Q: The target is large ribosomal subunit protein uL24 from Gammaproteobacteria.

Target sequence: MRKIRQEDQVIVIAGRDKGKRGEVVRVLDDDRLVVAGVNLVKKHQRANPQANQQGGILEREAPIHVSNVAIYNEESDRPDRVGIRVEDGRRVRYFKSDGSLVDGE

Starting nanobody, numbered sequentially: DVQLVESGGGLVHPGGSLRLSCAASGRSISRYTVGWFRQAPGKDREFVAAIIRSDGSTYYADSVQGRFTISRDNDKNSVYLQMNSLKPEDTAVYYCAATLLSGRALLEEDYDYWGRGTQVTVSS

The two are predicted to dock like this:
Amino acid sequence: MRKIRQEDQVIVIAGRDKGKRGEVVRVLDDDRLVVAGVNLVKKHQRANPQANQQGGILEREAPIHVSNVAIYNEESDRPDRVGIRVEDGRRVRYFKSDGSLVDGE
Amino acid sequence: DVQLVESGGGLVHPGGSLRLSCAASGRSISRYTVGWFRQAPGKDREFVAAIIRSDGSTYYADSVQGRFTISRDNDKNSVYLQMNSLKPEDTAVYYCAATLLSGRALLEEDYDYWGRGTQVTVSS
């Protein structure tokens, strides 16, 4: 079970975007994440007439390494850590600071 | 995860209108940028329209600008594509898609959640 998942609220804890929060858009296989609004870079997009797609310069979230983020506990308004425990025969994620469920109810 | 189900496709004569619906379940549609894509036989899937999560801005492919309108109804957890002045060239399977990206999401690769598609056929 991954500790950081798609749609989690995270905060950047290192690098140029330190302190920014965002939702995880995608989890990549190499311990990298795409986080909405974080690590924006300019990307040149080629035109694709077959898909009726114009080219140009676009801003896109580039991947960041999972070690540069922490789960964000919105209730306590702070970075947190993820634990995994068994509840009712199922593995669930919880915030280590207060034991509440990451996925909510 | 959000699940997306398209409806409203069908057969229509040139110059006619259709409204496609994209119903979301599992999550609120308001959390996502939602786009419509279409794929005609023998062609790549192409961008049609999007409505951006952050500010509700709308974007359209040049080929549909002025004829198609994307809208969102959060109370019905749905996004709509109103298609007017339909042409035979609009014949395709239409797909609804969603992403958490906050910016302009105009590319197929920007979207992580996809519906199964609804057929639109414009024929005399």

A: All structures and binding outcomes here come from computational prediction, with nothing measured experimentally.

Q: What do L101K and L107V do in the binder's CDR3?

A: Together they are predicted to impair binding. L101 rested against target V25 and E61, and L107 against target Q45. The new design cannot be placed reliably on the target, and the mutations' effects cannot be separated. The starting design remains the reference, the best so far.

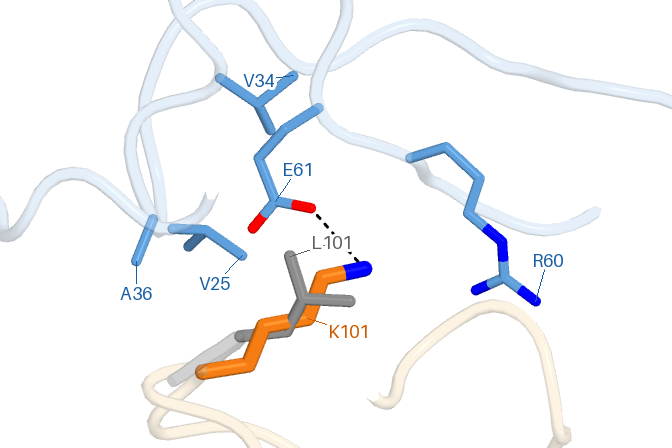
L101K near target V25, V34, A36, R60 and E61, with the old side chain gray, the new one orange and target residues blue. These views use one predicted model apiece and draw its polar contacts as dashes; only those that persist from model to model count as bonds in the text.

Q: What about R27I in CDR1?

A: It is predicted to be very harmful. Binder R27 lay against target E7 in a salt bridge, which isoleucine cannot form. No dependable binding pose remains, suggesting that this charge pair helps anchor the nanobody.

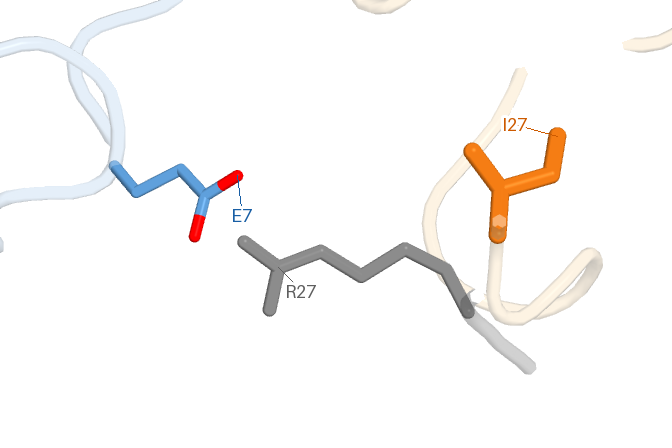
R27I beside target E7.

Q: And T99I with R104H, both in CDR3?

A: This pair is predicted to impair binding severely. Binder T99 only grazed target V25, while R104 made a backbone hydrogen bond with target R60. The new complex is too uncertain to show which mutation matters.

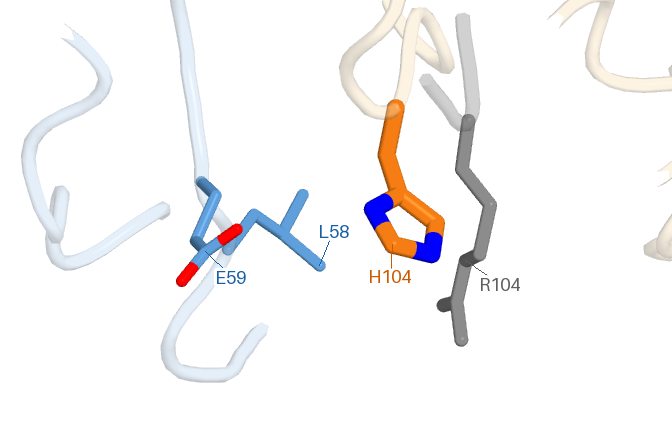
R104H near target L58 and E59.

Q: How does S102L in CDR3 fare?

A: It is predicted to improve binding and becomes the reference. The binder's serine hardly reached target A36 and E61. Leucine settles against A36 and G37 in a target loop and gains a backbone hydrogen bond with E61. Those small residues probably leave room for a nonpolar side chain to cover them.

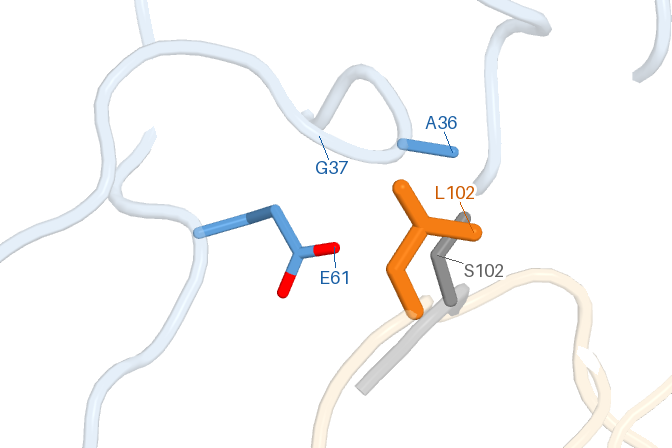
S102L with target A36, G37 and E61.

Q: Suppose Y32F in CDR1 is combined with A105L in CDR3?

A: The combination is predicted to be strongly harmful. Without its hydroxyl, binder position 32 loses its hydrogen bond to target E7, while L105 skims target R60 much as alanine did. Binder R27 switches its salt bridge from target E7 to E23, and the bridges from binder R31 to E7 and R53 to E23 disappear. Disruption of this polar network is a plausible cause, though neither mutation is tested alone.

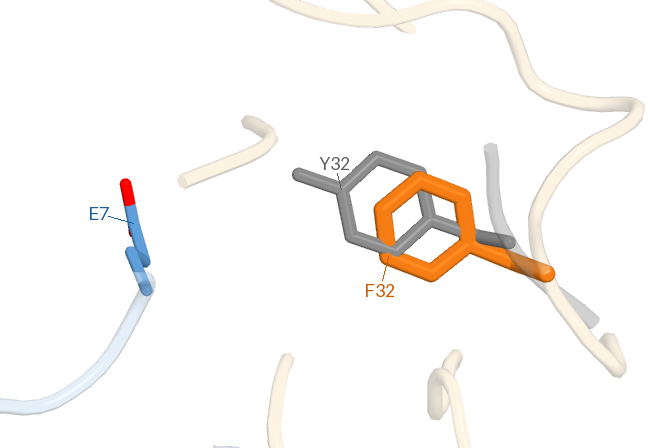
Y32F beside target E7.

Q: What does G103S do in CDR3?

A: This mutation is predicted to be helpful and is carried forward with S102L. The binder's glycine had little contact with target E61, whereas serine makes both side-chain and backbone hydrogen bonds with it. A small hydroxyl seems to suit this polar strand, even though binder R31 loses its salt bridge to target E23.

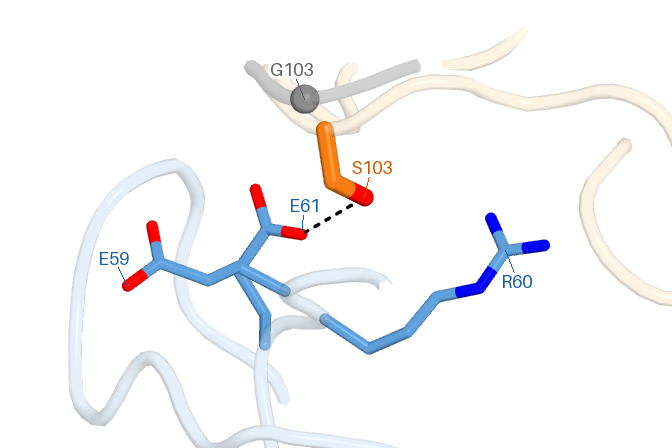
G103S alongside target E59, R60 and E61.

Q: What happens with L100Y in CDR3?

A: It is predicted to impair binding greatly. Binder L100 nestled against target E7 and V25, and with tyrosine the binding arrangement becomes uncertain. The longer, rigid ring may not fit there.

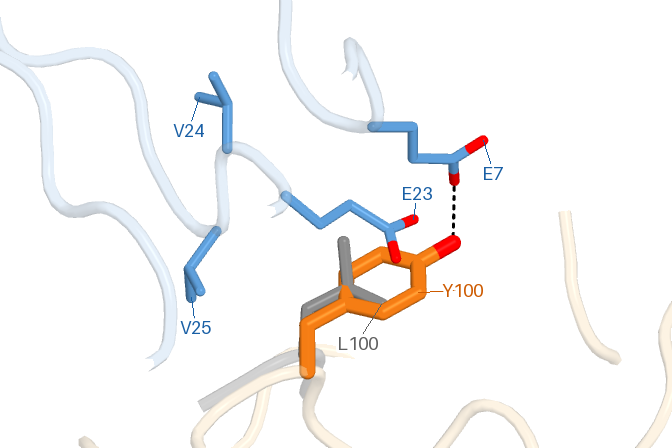
L100Y near target E7, E23, V24 and V25.

Q: How about R53K in CDR2?

A: The swap is predicted to be harmful. Lysine keeps the salt bridge with target E23, and binder R31 regains its own, but binder Y32 no longer lies snugly against target E7. These contacts do not clearly explain the result, though positive charge alone appears insufficient.

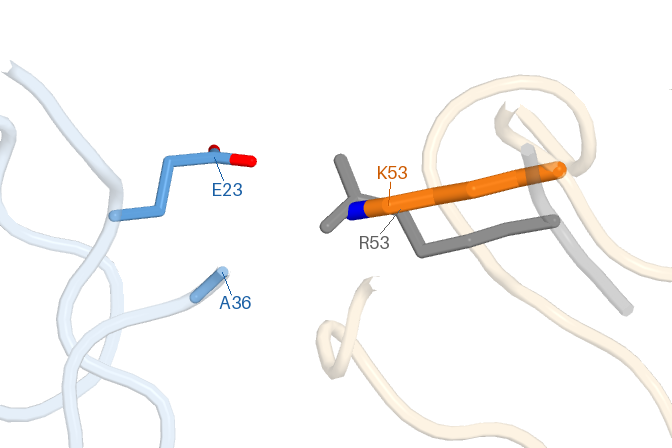
R53K with target E23 and A36.

Q: What comes of L101F with L106V in CDR3?

A: The pair is predicted to improve binding, and both mutations join the reference. Binder L101 contacted target V25 and E61, while phenylalanine also reaches R26, V34 and R60. Its ring can cover valines and the hydrocarbon stems of charged side chains. Binder position 106 stays peripheral, brushing target Q53 and L58 instead of Q53 and R60. Binder S103 and framework E46 gain hydrogen bonds to target R60 and N52 respectively, while binder Y113 loses one to target Q6. The ring is the likelier contributor, but this design does not isolate it.

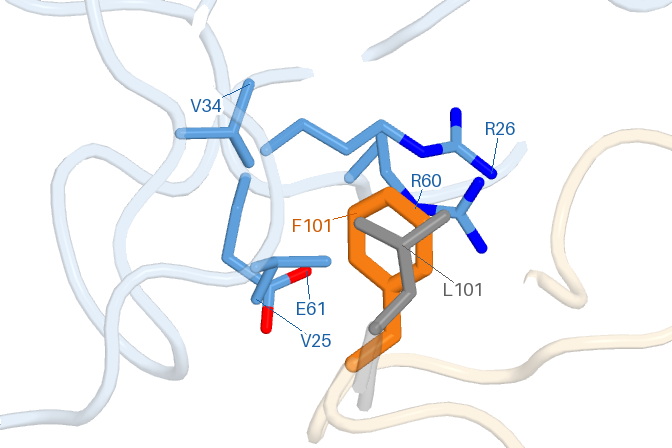
L101F among target V25, R26, V34, R60 and E61.

Q: And Y111R in CDR3?

A: It is predicted to be highly harmful. Binder Y111 made only glancing contact with target R26, yet arginine leaves no trustworthy pose. That contact explains little; the tyrosine may support the loop's shape.

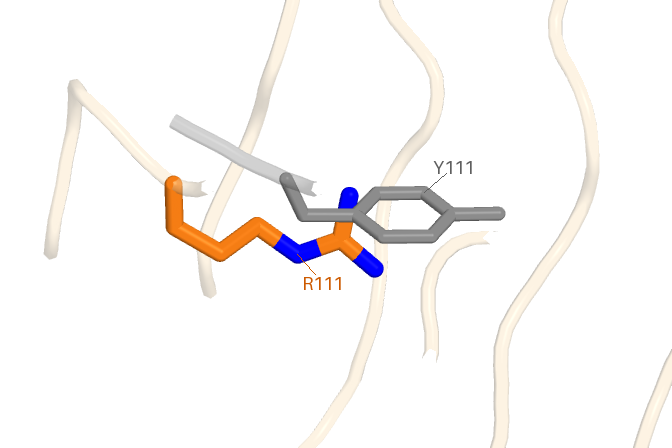
Y111R, with no target residue close enough to be drawn.

Q: What does F101V do?

A: Valine is predicted to impair binding. It retains target V25 and E61 but no longer reaches R26, V34 or R60, and binder S103 and R104 lose their hydrogen bonds to R60. This single mutation supports a role for the ring, perhaps in seating the neighboring loop residues too.

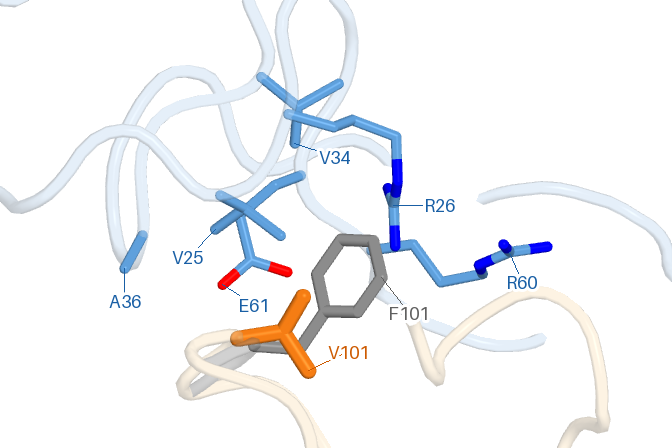
F101V near target V25, R26, V34, A36, R60 and E61.

Q: What about F101M with D110L, also in CDR3?

A: Together they are predicted to impair binding sharply. Methionine keeps only target V25 and E61. Binder L110 preserves the backbone hydrogen bond with target R26 but replaces aspartate's salt bridge to R60 with simple packing. Binder S103 and R104 also lose their hydrogen bonds to R60. Either mutation could contribute.

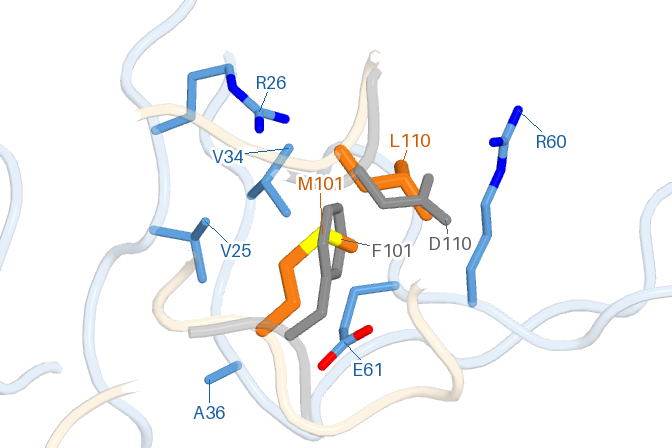
F101M and D110L with target V25, R26, V34, A36, R60 and E61.

Q: How does S103Y turn out?

A: It is predicted to be very harmful. The binder's tyrosine leans on target L40, giving up serine's hydrogen bonds with R60 and E61. Binder F101 also loses contact with target R60, and L102 with G37. The hydroxyl probably needs to sit close to the backbone, and the ring may displace the loop.

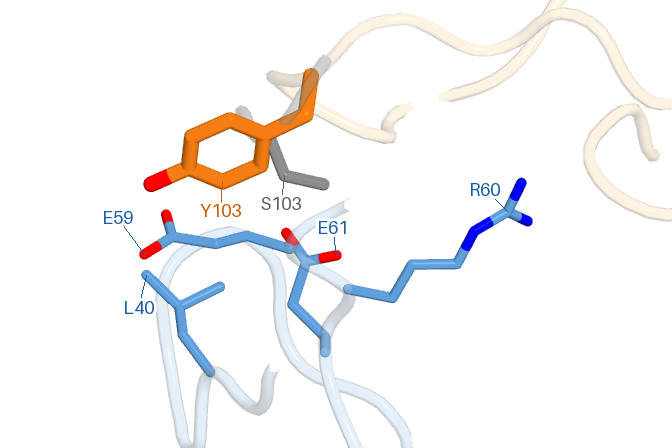
S103Y near target L40, E59, R60 and E61.

Q: And L100F?

A: Phenylalanine is predicted to impair binding severely. The binder's leucine fitted against target E7 and V25, but the new design has no reliable placement. Since tyrosine behaves similarly, the aromatic shape looks more responsible than the hydroxyl.

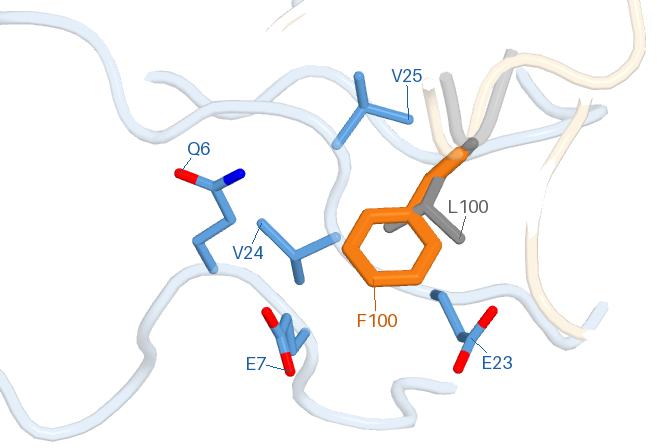
L100F near target Q6, E7, E23, V24 and V25.

Q: What is the effect of L102W?

A: It is predicted to be strongly harmful. Tryptophan keeps leucine's contacts with target A36 and G37 and the backbone hydrogen bond with E61, so the local contacts do not explain this. Elsewhere, binder E46 loses target N52 and binder F101 loses target R26, hinting that the extra bulk shifts the nanobody.

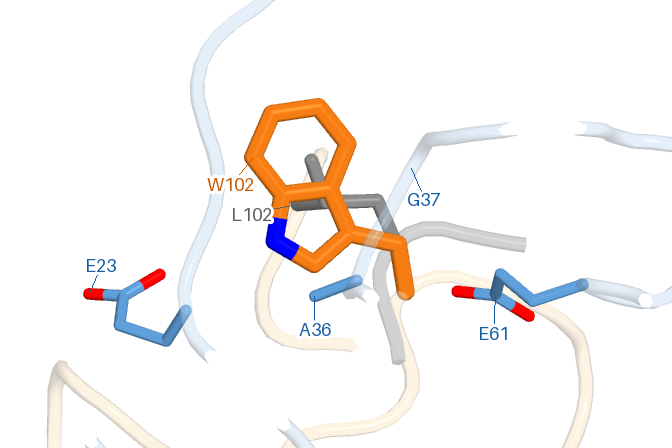
L102W with target E23, A36, G37 and E61.

Q: What if F101K is paired with R104E?

A: That design is predicted to impair binding. Binder K101 keeps only target V25 and E61 and brings positive charge near target R26 and R60, where repulsion is plausible. Binder E104 loses the backbone hydrogen bond with R60 and merely brushes that strand. The effect cannot be assigned to either mutation alone.

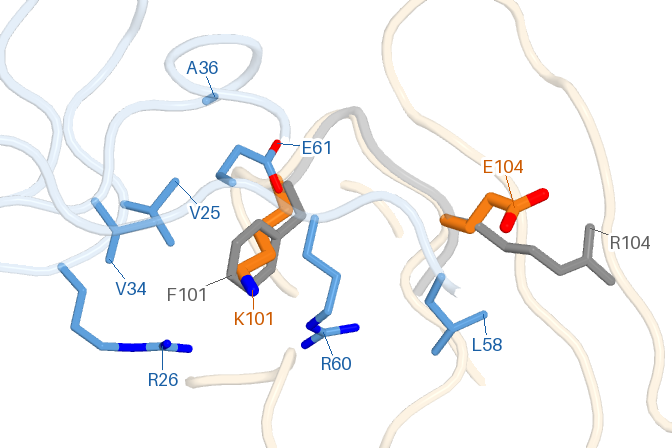
F101K and R104E near target V25, R26, V34, A36, L58, R60 and E61.

Q: And R104S with Y111I?

A: The pair is predicted to be very harmful. Binder R104 had its backbone hydrogen bond with target R60, and Y111 lightly touched target R26. The new pose is too uncertain to interpret, although every design altering either position fares worse than its reference.

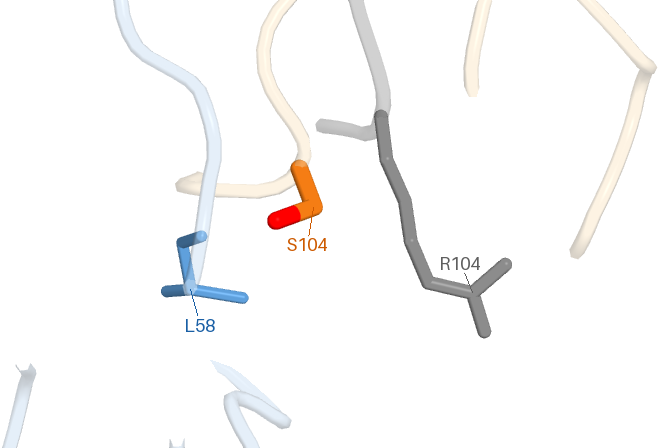
R104S near target L58.

Q: Which design is best overall?

A: The reference carrying L101F, S102L, G103S and L106V. It is predicted to bind far better than the start, and its modelled interface is confident.

Final sequence: DVQLVESGGGLVHPGGSLRLSCAASGRSISRYTVGWFRQAPGKDREFVAAIIRSDGSTYYADSVQGRFTISRDNDKNSVYLQMNSLKPEDTAVYYCAATLFLSRAVLEEDYDYWGRGTQVTVSS

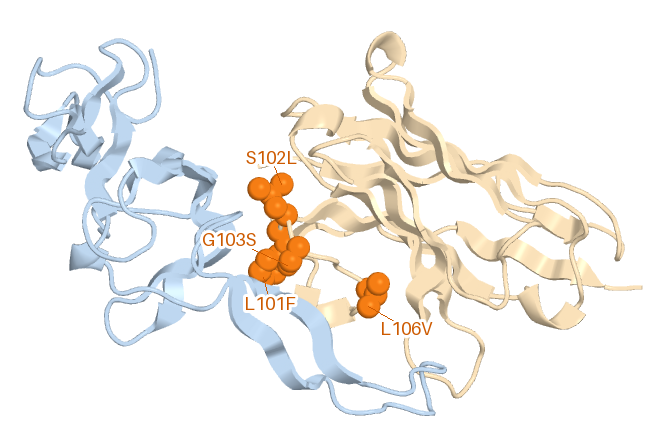
The final complex, with the target pale blue, the binder pale orange and side chains that differ from the start as orange spheres.

Q: What does this target want from a binder?

A: The predictions favor a closely fitted CDR3: leucine at 100 against target E7 and V25, phenylalanine at 101 across V25, R26, V34, R60 and E61, leucine at 102 over A36 and G37, and a small serine at 103 hydrogen bonding with R60 and E61.

Around that core, they favor complementary polar groups. Binder R27, R31, Y32 and Y113 engage target E7, and binder R53 pairs with target E23. Binder D110 and D112 pair with target R60 and R26 respectively, while framework D44 and E46 meet the target loop from N48 to N52. Of these, only R27 and R53 are tested by single mutations, and arginine is preferred at both.

The predictions argue against aromatic rings at binder position 100, large rings at 102 or 103, valine at 101 and replacing Y111. Paired mutations also suggest keeping Y32, R104 and D110 and avoiding lysine or methionine at 101.